# Tuning a minibinder against a Dysgonomonas cupin

The target, a cupin domain-containing protein from Dysgonomonas: MDKISSKPFFISNQEPVYTIDKGVTRQFIGYTNDLMTVKVMFEKGAIGYLHKHVHTQSAYIAAGKFEVMINGETKVLIAGDGFLAESNIEHGVVCLESGIIIDTFTPIRKDFYETIKE

The starting design, a 93-residue minibinder: SPPPISLVIIPSPDKPPDAKKHLVAMKAAAQIRKMLESGKPDLKGFPKEDFELVQKSDDTYELVAKDGSLKVQATVSPELRGRMKKLRALMKQ

Folding the sequences together gives this model.
């Protein structure tokens, strides 16, 4: 496996913003082969469609309000809250008030990494 | 080993759902999971009017939105086939 490593600092107003879907954008905070952390910005009404992946995901709600489903259980989460999606656990979100989710994955989301432009 | 229940929402590329529709679909998916795990079917509040549960194979079903905006793809392990069939039958009542 090729060695992957981001630079050590994330300066939010200097880092590229990638469009992911309608009302959903992403910035890469930091990553290695072992993990990746991204900042995901959602507009009100934006959707993170219900899906799963092999990566374990730990998520923190930095701002806004989201209705989140994990493994069939739904909760409304606000700033300061978080969720855990273990490997292959279905999860999805709806943004109720414009906000930010900080997602950490282990191992690295190579599919996200491959979207990075040099 | 594969999980006994897999639920994924697939949006239409041409006419994707709005947030309200997706939320309804997520809650419907959650209710399906609960019924499959417990073996106790309960369709109270289930959006029967907006969806059709279509069997695609022995193990794969789709909860298809009638407005064409999305489907919930459900895959179940063989031991849950009976519960899925029971759920589909109840939705037809």
């Amino acid at each position: 496996m090729d060695k992957i490593s981001s630079k050590p600092f994330f300066i939010s107003n200097q880092e590229p913003v990638y469009t992911i879907d309608k009302g959903v954008t992403r910035q890469f905070i930091g990553y290695t082969n072992d993990l990746m952390t991204v900042k995901v910005m959602f507009e009100k009404g934006a959707i993170g469609y219900l899906h799963k992946h092999v990566h374990t995901q730990s998520a923190y709600i930095a701002a806004g309000k989201f209705e989140v489903m994990i493994n069939g259980e739904t909760k409304v989460l606000i700033a300061g809250d978080g969720f855990l999606a273990e490997s292959n656990i279905e999860h999805g979100v709806v943004c109720l008030e414009s906000g930010i989710i900080i997602d950490t994955f282990t191992p690295i989301r190579k599919d996200f990494y491959e979207t990075i432009k040099e | 080993s594969p999980p006994p229940i897999s639920l994924v929402i697939i949006p239409s590329p041409d006419k994707p759902p709005d947030a309200k529709k997706h939320l309804v679909a997520m809650k419907a998916a959650a209710q399906i999971r609960k019924m499959l795990e417990s073996g106790k079917p309960d369709l109270k509040g289930f959006p029967k009017e907006d969806f059709e549960l279509v069997q695609k194979s022995d193990d794969t079903y789709e909860l298809v939105a009638k407005d064409g905006s999305l489907k919930v793809q459900a895959t179940v392990s063989p031991e849950l086939r009976g519960r899925m069939k029971k759920l589909r039958a109840l939705m037809k009542q």

The site spans target strand residues such as I47, E67, M69 and V94, and loop residues such as Y49, L50, N71 and E90. The binder meets it with its first strand, a loop and its first helix. Every structure and binding outcome here is a computed prediction, not a measurement. Each round changes the running best, initially the starting design.

## Round 1: S6→D and L23→M

Is this variant predicted to be the better binder?

Result: No, it is predicted to be worse. Binder S6, in the first strand, hydrogen-bonds to target K52, while L23, in the first helix, rests on target E67 and V94. The variant has no reliable pose, so the cause is unclear. Both changes are dropped.

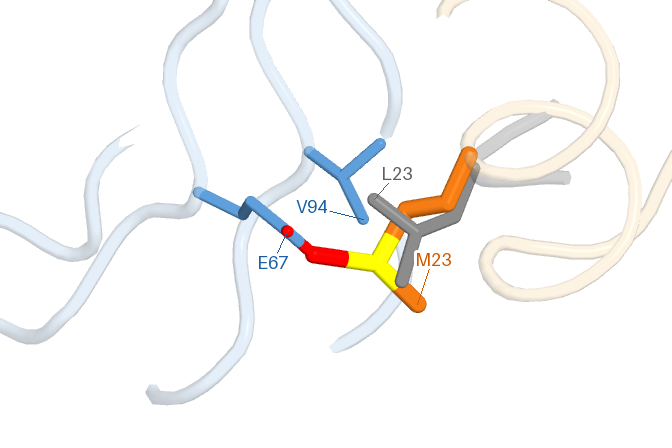
L23→M beside target E67 and V94, with the old side chain gray, the new one orange and target residues blue. Throughout, dashed lines are the polar contacts of just the one model drawn; the description keeps to bonds found in a majority of the models.

## Round 2: H22→Y

How does H22→Y compare with the running best in predicted affinity?

Result: It comes out ahead, and is kept. Like histidine, tyrosine at this helix position lies against target I47 and Y49 and hydrogen-bonds to the L50 backbone. Its larger ring may suit that nonpolar patch. The contacts alone don't explain the gain: the touch on target V94 disappears, as does binder I9's backbone bond to L50.

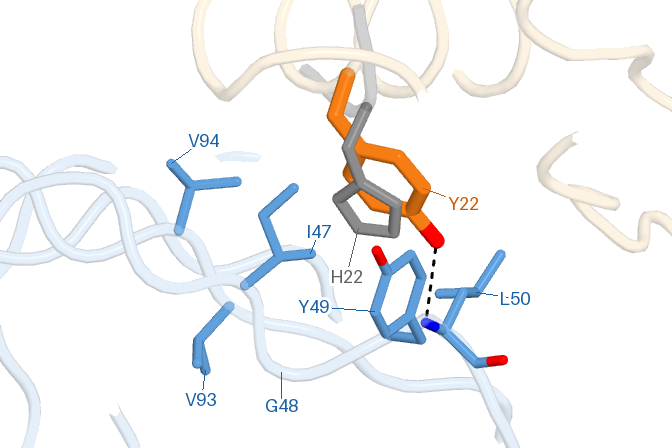
H22→Y among target I47, Y49, L50 and V94.

## Round 3: V8→A and A19→W

Do these changes loosen the binder's hold?

Result: No, the predicted hold becomes firmer, and both stay. Strand position 8 only grazes the target before and after. In the helix, A19 reaches just target G45, whereas tryptophan spreads across K44, G45, I47 and V94. That broad cover plausibly outweighs binder K27's lost salt bridge to target E67, though neither change is tested alone.

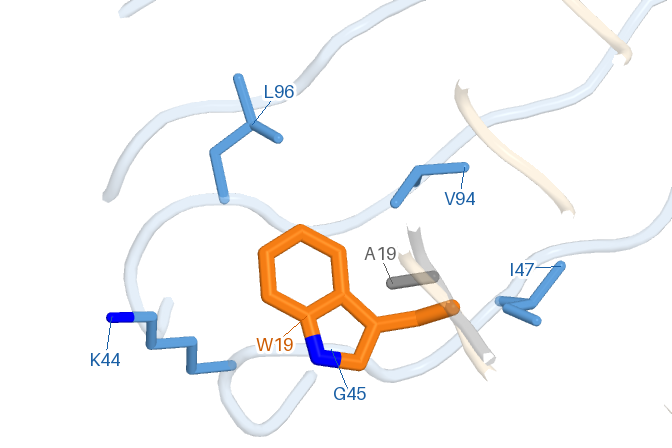
A19→W with target K44, G45, I47 and V94.

## Round 4: L23→I

Gain, loss or no change from L23→I?

Result: A predicted loss, so leucine stays. Isoleucine meets the same target residues, E67 and V94, and binder M26 even picks up target T74. Contacts don't account for this outcome. Perhaps leucine's shape fits better, or branching near the backbone suits the helix less well.

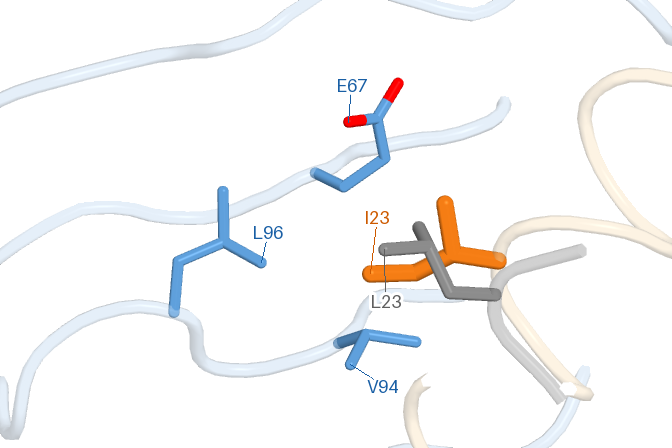
L23→I next to target E67, V94 and L96.

## Round 5: I9→T

Does I9→T make this a better binder?

Result: No, it is predicted to make a far worse one, and is discarded. On the binder's strand, I9 sits against target L50; the smaller, polar threonine touches Y49 instead. Binder R33 also lets go of target N71, although K27 regains its salt bridge. The likely lesson is that L50 prefers a hydrophobic partner here.

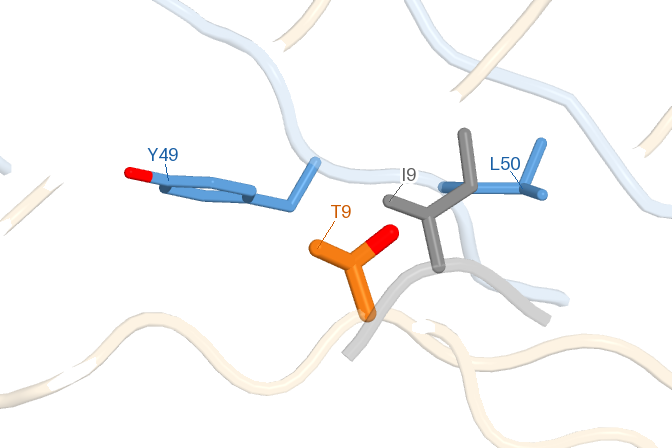
I9→T near target Y49 and L50.

## Round 6: Q73→Y and M91→L

Is the variant with this pair predicted to bind better?

Result: Yes, it is predicted to be better, and both carry forward. Binder positions 73, in the fourth strand, and 91, in the second helix, make no lasting target contact in either design. Elsewhere, binder M26 gains target V94 and A30 gains T74. Any effect is probably indirect, perhaps through the binder's fold.

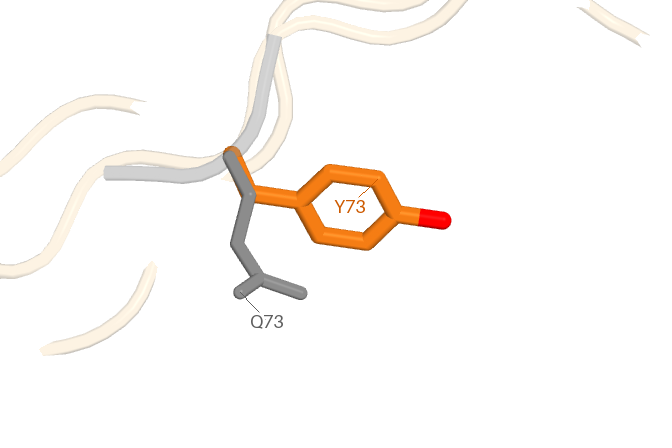
Q73→Y, with no target residue close enough to draw.

## Round 7: L7→M and M26→F

How does this variant's modelled affinity compare with the running best?

Result: It falls far short, and is set aside. Strand position 7 keeps its backbone hydrogen bond to target E90. Helix residue M26 nestles among target E67, M69, T74 and V94; phenylalanine adds V68, G92 and V93, while binder A30 loses T74. The rigid ring may crowd a spot that flexible methionine fits, but L7→M could also contribute.

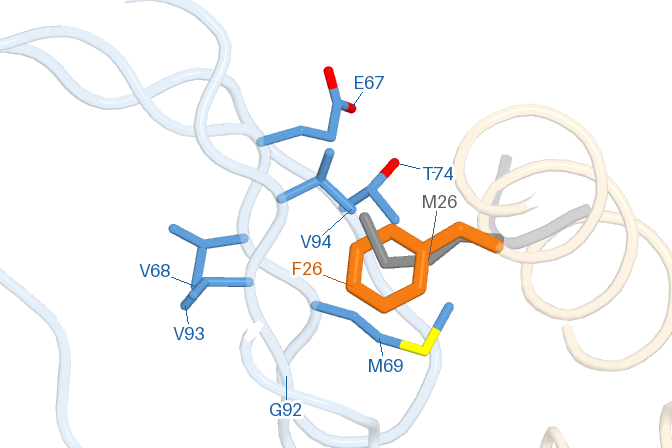
M26→F amid target E67, V68, M69, T74, G92, V93 and V94.

## Round 8: A29→V and A30→I

Does this pair weaken the binder's grip?

Result: Yes, the predicted grip is much weaker, so both alanines remain. On the binder's helix, A29 brushes target M69 and A30 lies against T74. The variant yields no trustworthy pose. Larger, branched side chains may not fit where the helix runs so close to the target.

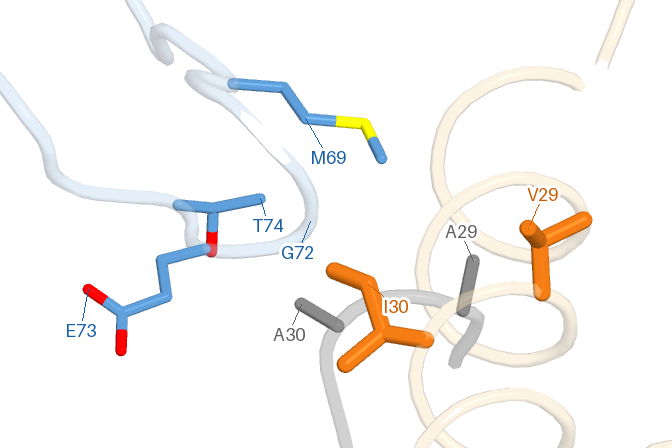
A29→V and A30→I facing target M69, G72, E73 and T74.

## Round 9: A29→R and R33→G

Gain, loss or no change from these two?

Result: A large predicted loss; neither is kept. Binder R33 lies along target N71 and G72 and hydrogen-bonds to the N71 backbone. Glycine gives all that up and may destabilize the helix. The new R29 contacts target M69 and forms a salt bridge with E90, but binder S6 and L7 lose their hydrogen bonds to E90. The new charge pair apparently cannot compensate.

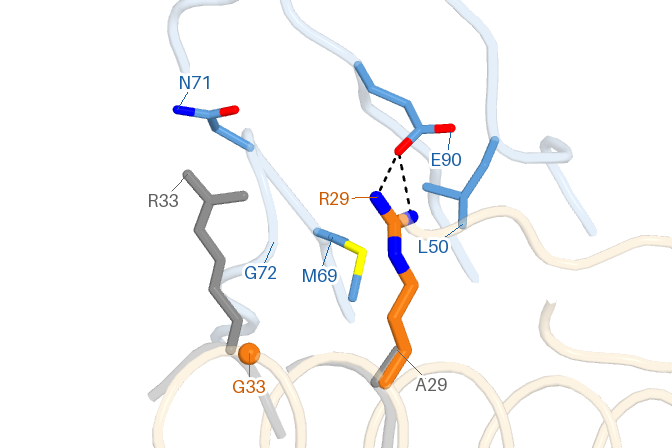
A29→R and R33→G with target M69, N71, G72 and E90.

## Round 10: W19→A and Y22→R

Do these changes make a better binder?

Result: No, a far worse one by prediction, and both are reversed. In the running best, the two helix aromatics together cover target K44, G45, I47, Y49 and V94. Without them, no dependable pose emerges. A methyl group and a charged chain are probably poor replacements on this largely nonpolar surface.

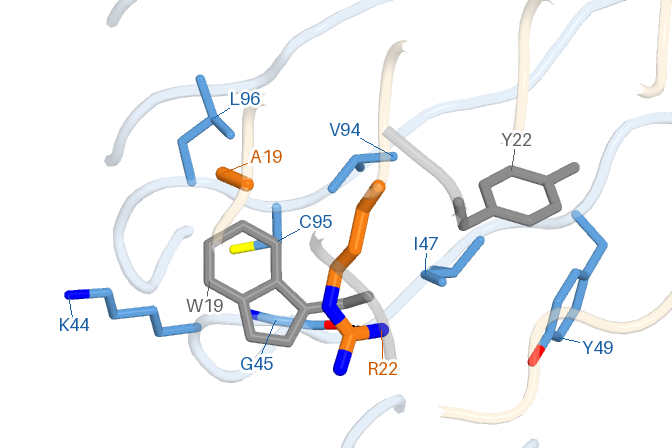
W19→A and Y22→R by target K44, G45, I47, Y49 and V94.

## Round 11: A30→R and R33→K

Is this variant expected to be the stronger binder?

Result: No, it is predicted to be far weaker, and is dropped. Binder A30 normally meets target T74, and R33 holds the N71 loop; the variant's placement is uncertain. Arginine may be too bulky at 30, and lysine at 33 keeps the charge but lacks arginine's flat hydrogen-bonding head. Either could matter.

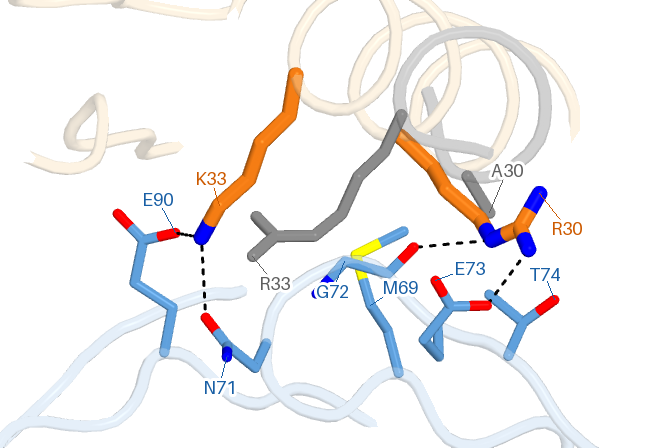
A30→R and R33→K near target N71, G72, T74 and E90.

## Round 12: L7→A and L23→I

How does this pair measure up to the running best in predicted affinity?

Result: It trails by a wide margin, and neither change survives. Binder L7's backbone bonds to target E90, and L23 contacts E67 and V94; the variant cannot be placed with confidence. L23→I was unfavorable alone in round 4, and trimming L7 may add to the cost.

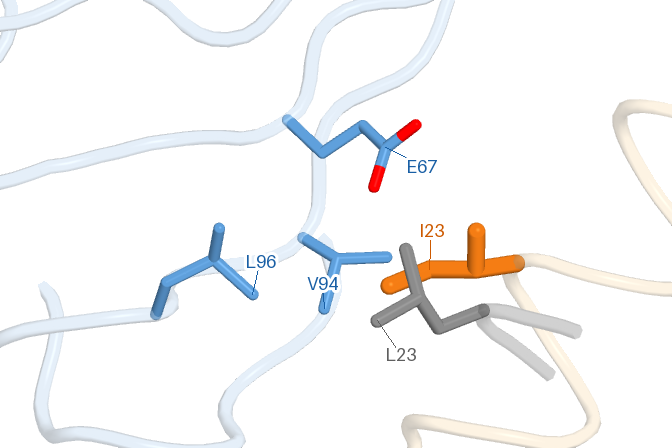
L23→I alongside target E67, V94 and L96.

## Round 13: I10→V and K27→R

Do these changes reduce the binder's hold?

Result: No, the modelled hold strengthens, and both are adopted. Strand position 10 has no stable target contact either way. Helix residue K27 leans on target E67; arginine does too, and adds a salt bridge. Its guanidinium group pairs well with a carboxylate, making it the likelier contributor, though the changes are not separated.

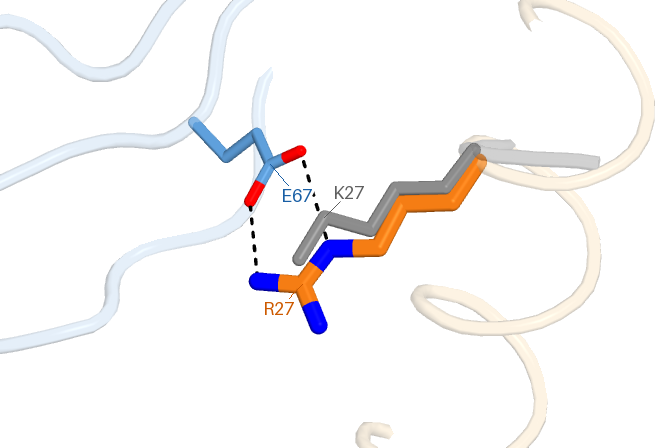
K27→R with target E67.

## Round 14: W19→K and R27→Y

Gain, loss or no change from this combination?

Result: A large predicted loss, leaving the running best unchanged. The changes remove the tryptophan covering target G45, I47 and V94, and the charge paired with target E67. Lysine might also be repelled by target K44. With no reliable pose, these remain inferences.

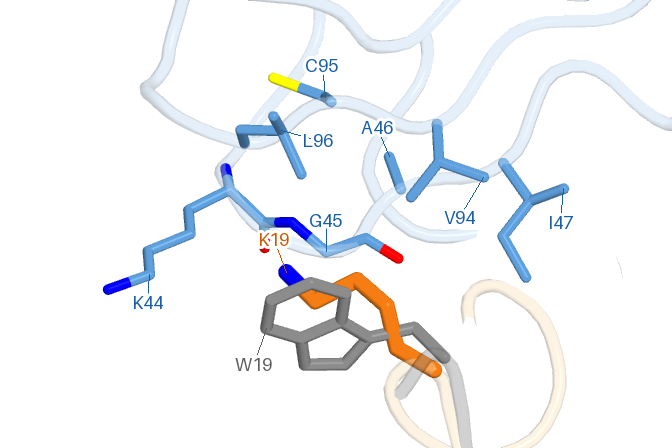
W19→K laid onto the earlier design's pose, near target K44, G45, I47 and V94.

## Round 15: L7→E and L23→A

Does this pair improve the binder?

Result: No, predicted binding is far worse, so both leucines stay. In the running best, binder L7 now rests on target M69, and L23 on E67 and V94. The variant gives no convincing pose. Glutamate may be unwelcome near target M69 and acidic E90, while alanine could leave a gap over V94.

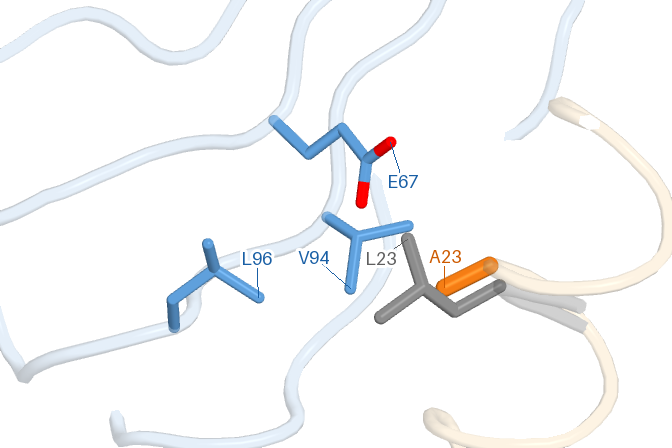
L23→A opposite target E67, V94 and L96.

## Round 16: L7→M and A30→S

Is this variant predicted to bind better?

Result: No, it is predicted to be far worse, and is not kept. Binder position 7 leaves target M69 and only skims L50 and E90. S30 keeps the T74 contact and adds hydrogen bonds to the target backbone at G72 and T74. These may not repay the cost of burying a hydroxyl, or the lost leucine contact may dominate.

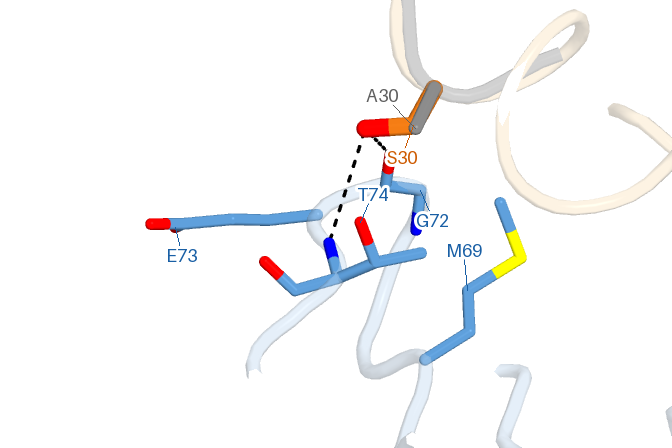
A30→S beside target M69, G72, E73 and T74.

## What this target wants

The overall best design, from round 13: SPPPISLAIVPSPDKPPDWKKYLVAMRAAAQIRKMLESGKPDLKGFPKEDFELVQKSDDTYELVAKDGSLKVYATVSPELRGRMKKLRALLKQ

It carries V8→A, I10→V, A19→W, H22→Y, K27→R, Q73→Y and M91→L. It is predicted to bind far better than the start, with a confidently modelled interface.

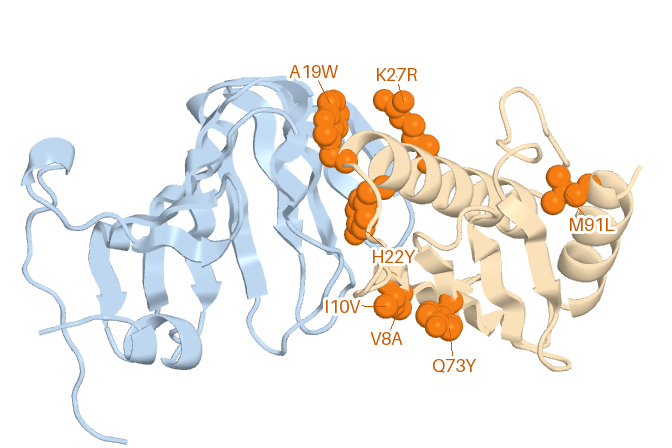
The final complex, with the target pale blue, the binder pale orange and side chains that differ from the start as orange spheres.

The predictions favor aromatic cover over target I47 and V94, supplied by binder W19 and Y22, with Y22 also reaching Y49 and bonding to the L50 backbone. They favor hydrophobic side chains of the right shape: binder I9 on target L50, L7 on M69, L23 on V94, and flexible M26 among M69, T74 and V94. Binder position 30 seems best left as alanine. For polar anchors, they favor binder R27 against target E67 and R33 along the N71 loop.

They disfavor threonine at binder position 9 and isoleucine at 23, each tested alone. Paired changes argue, less directly, against removing the aromatics or arginines, replacing L7, or adding bulk at 26, 29 and 30. Extra contacts alone are a poor guide, since several variants gain them and still fall in predicted affinity.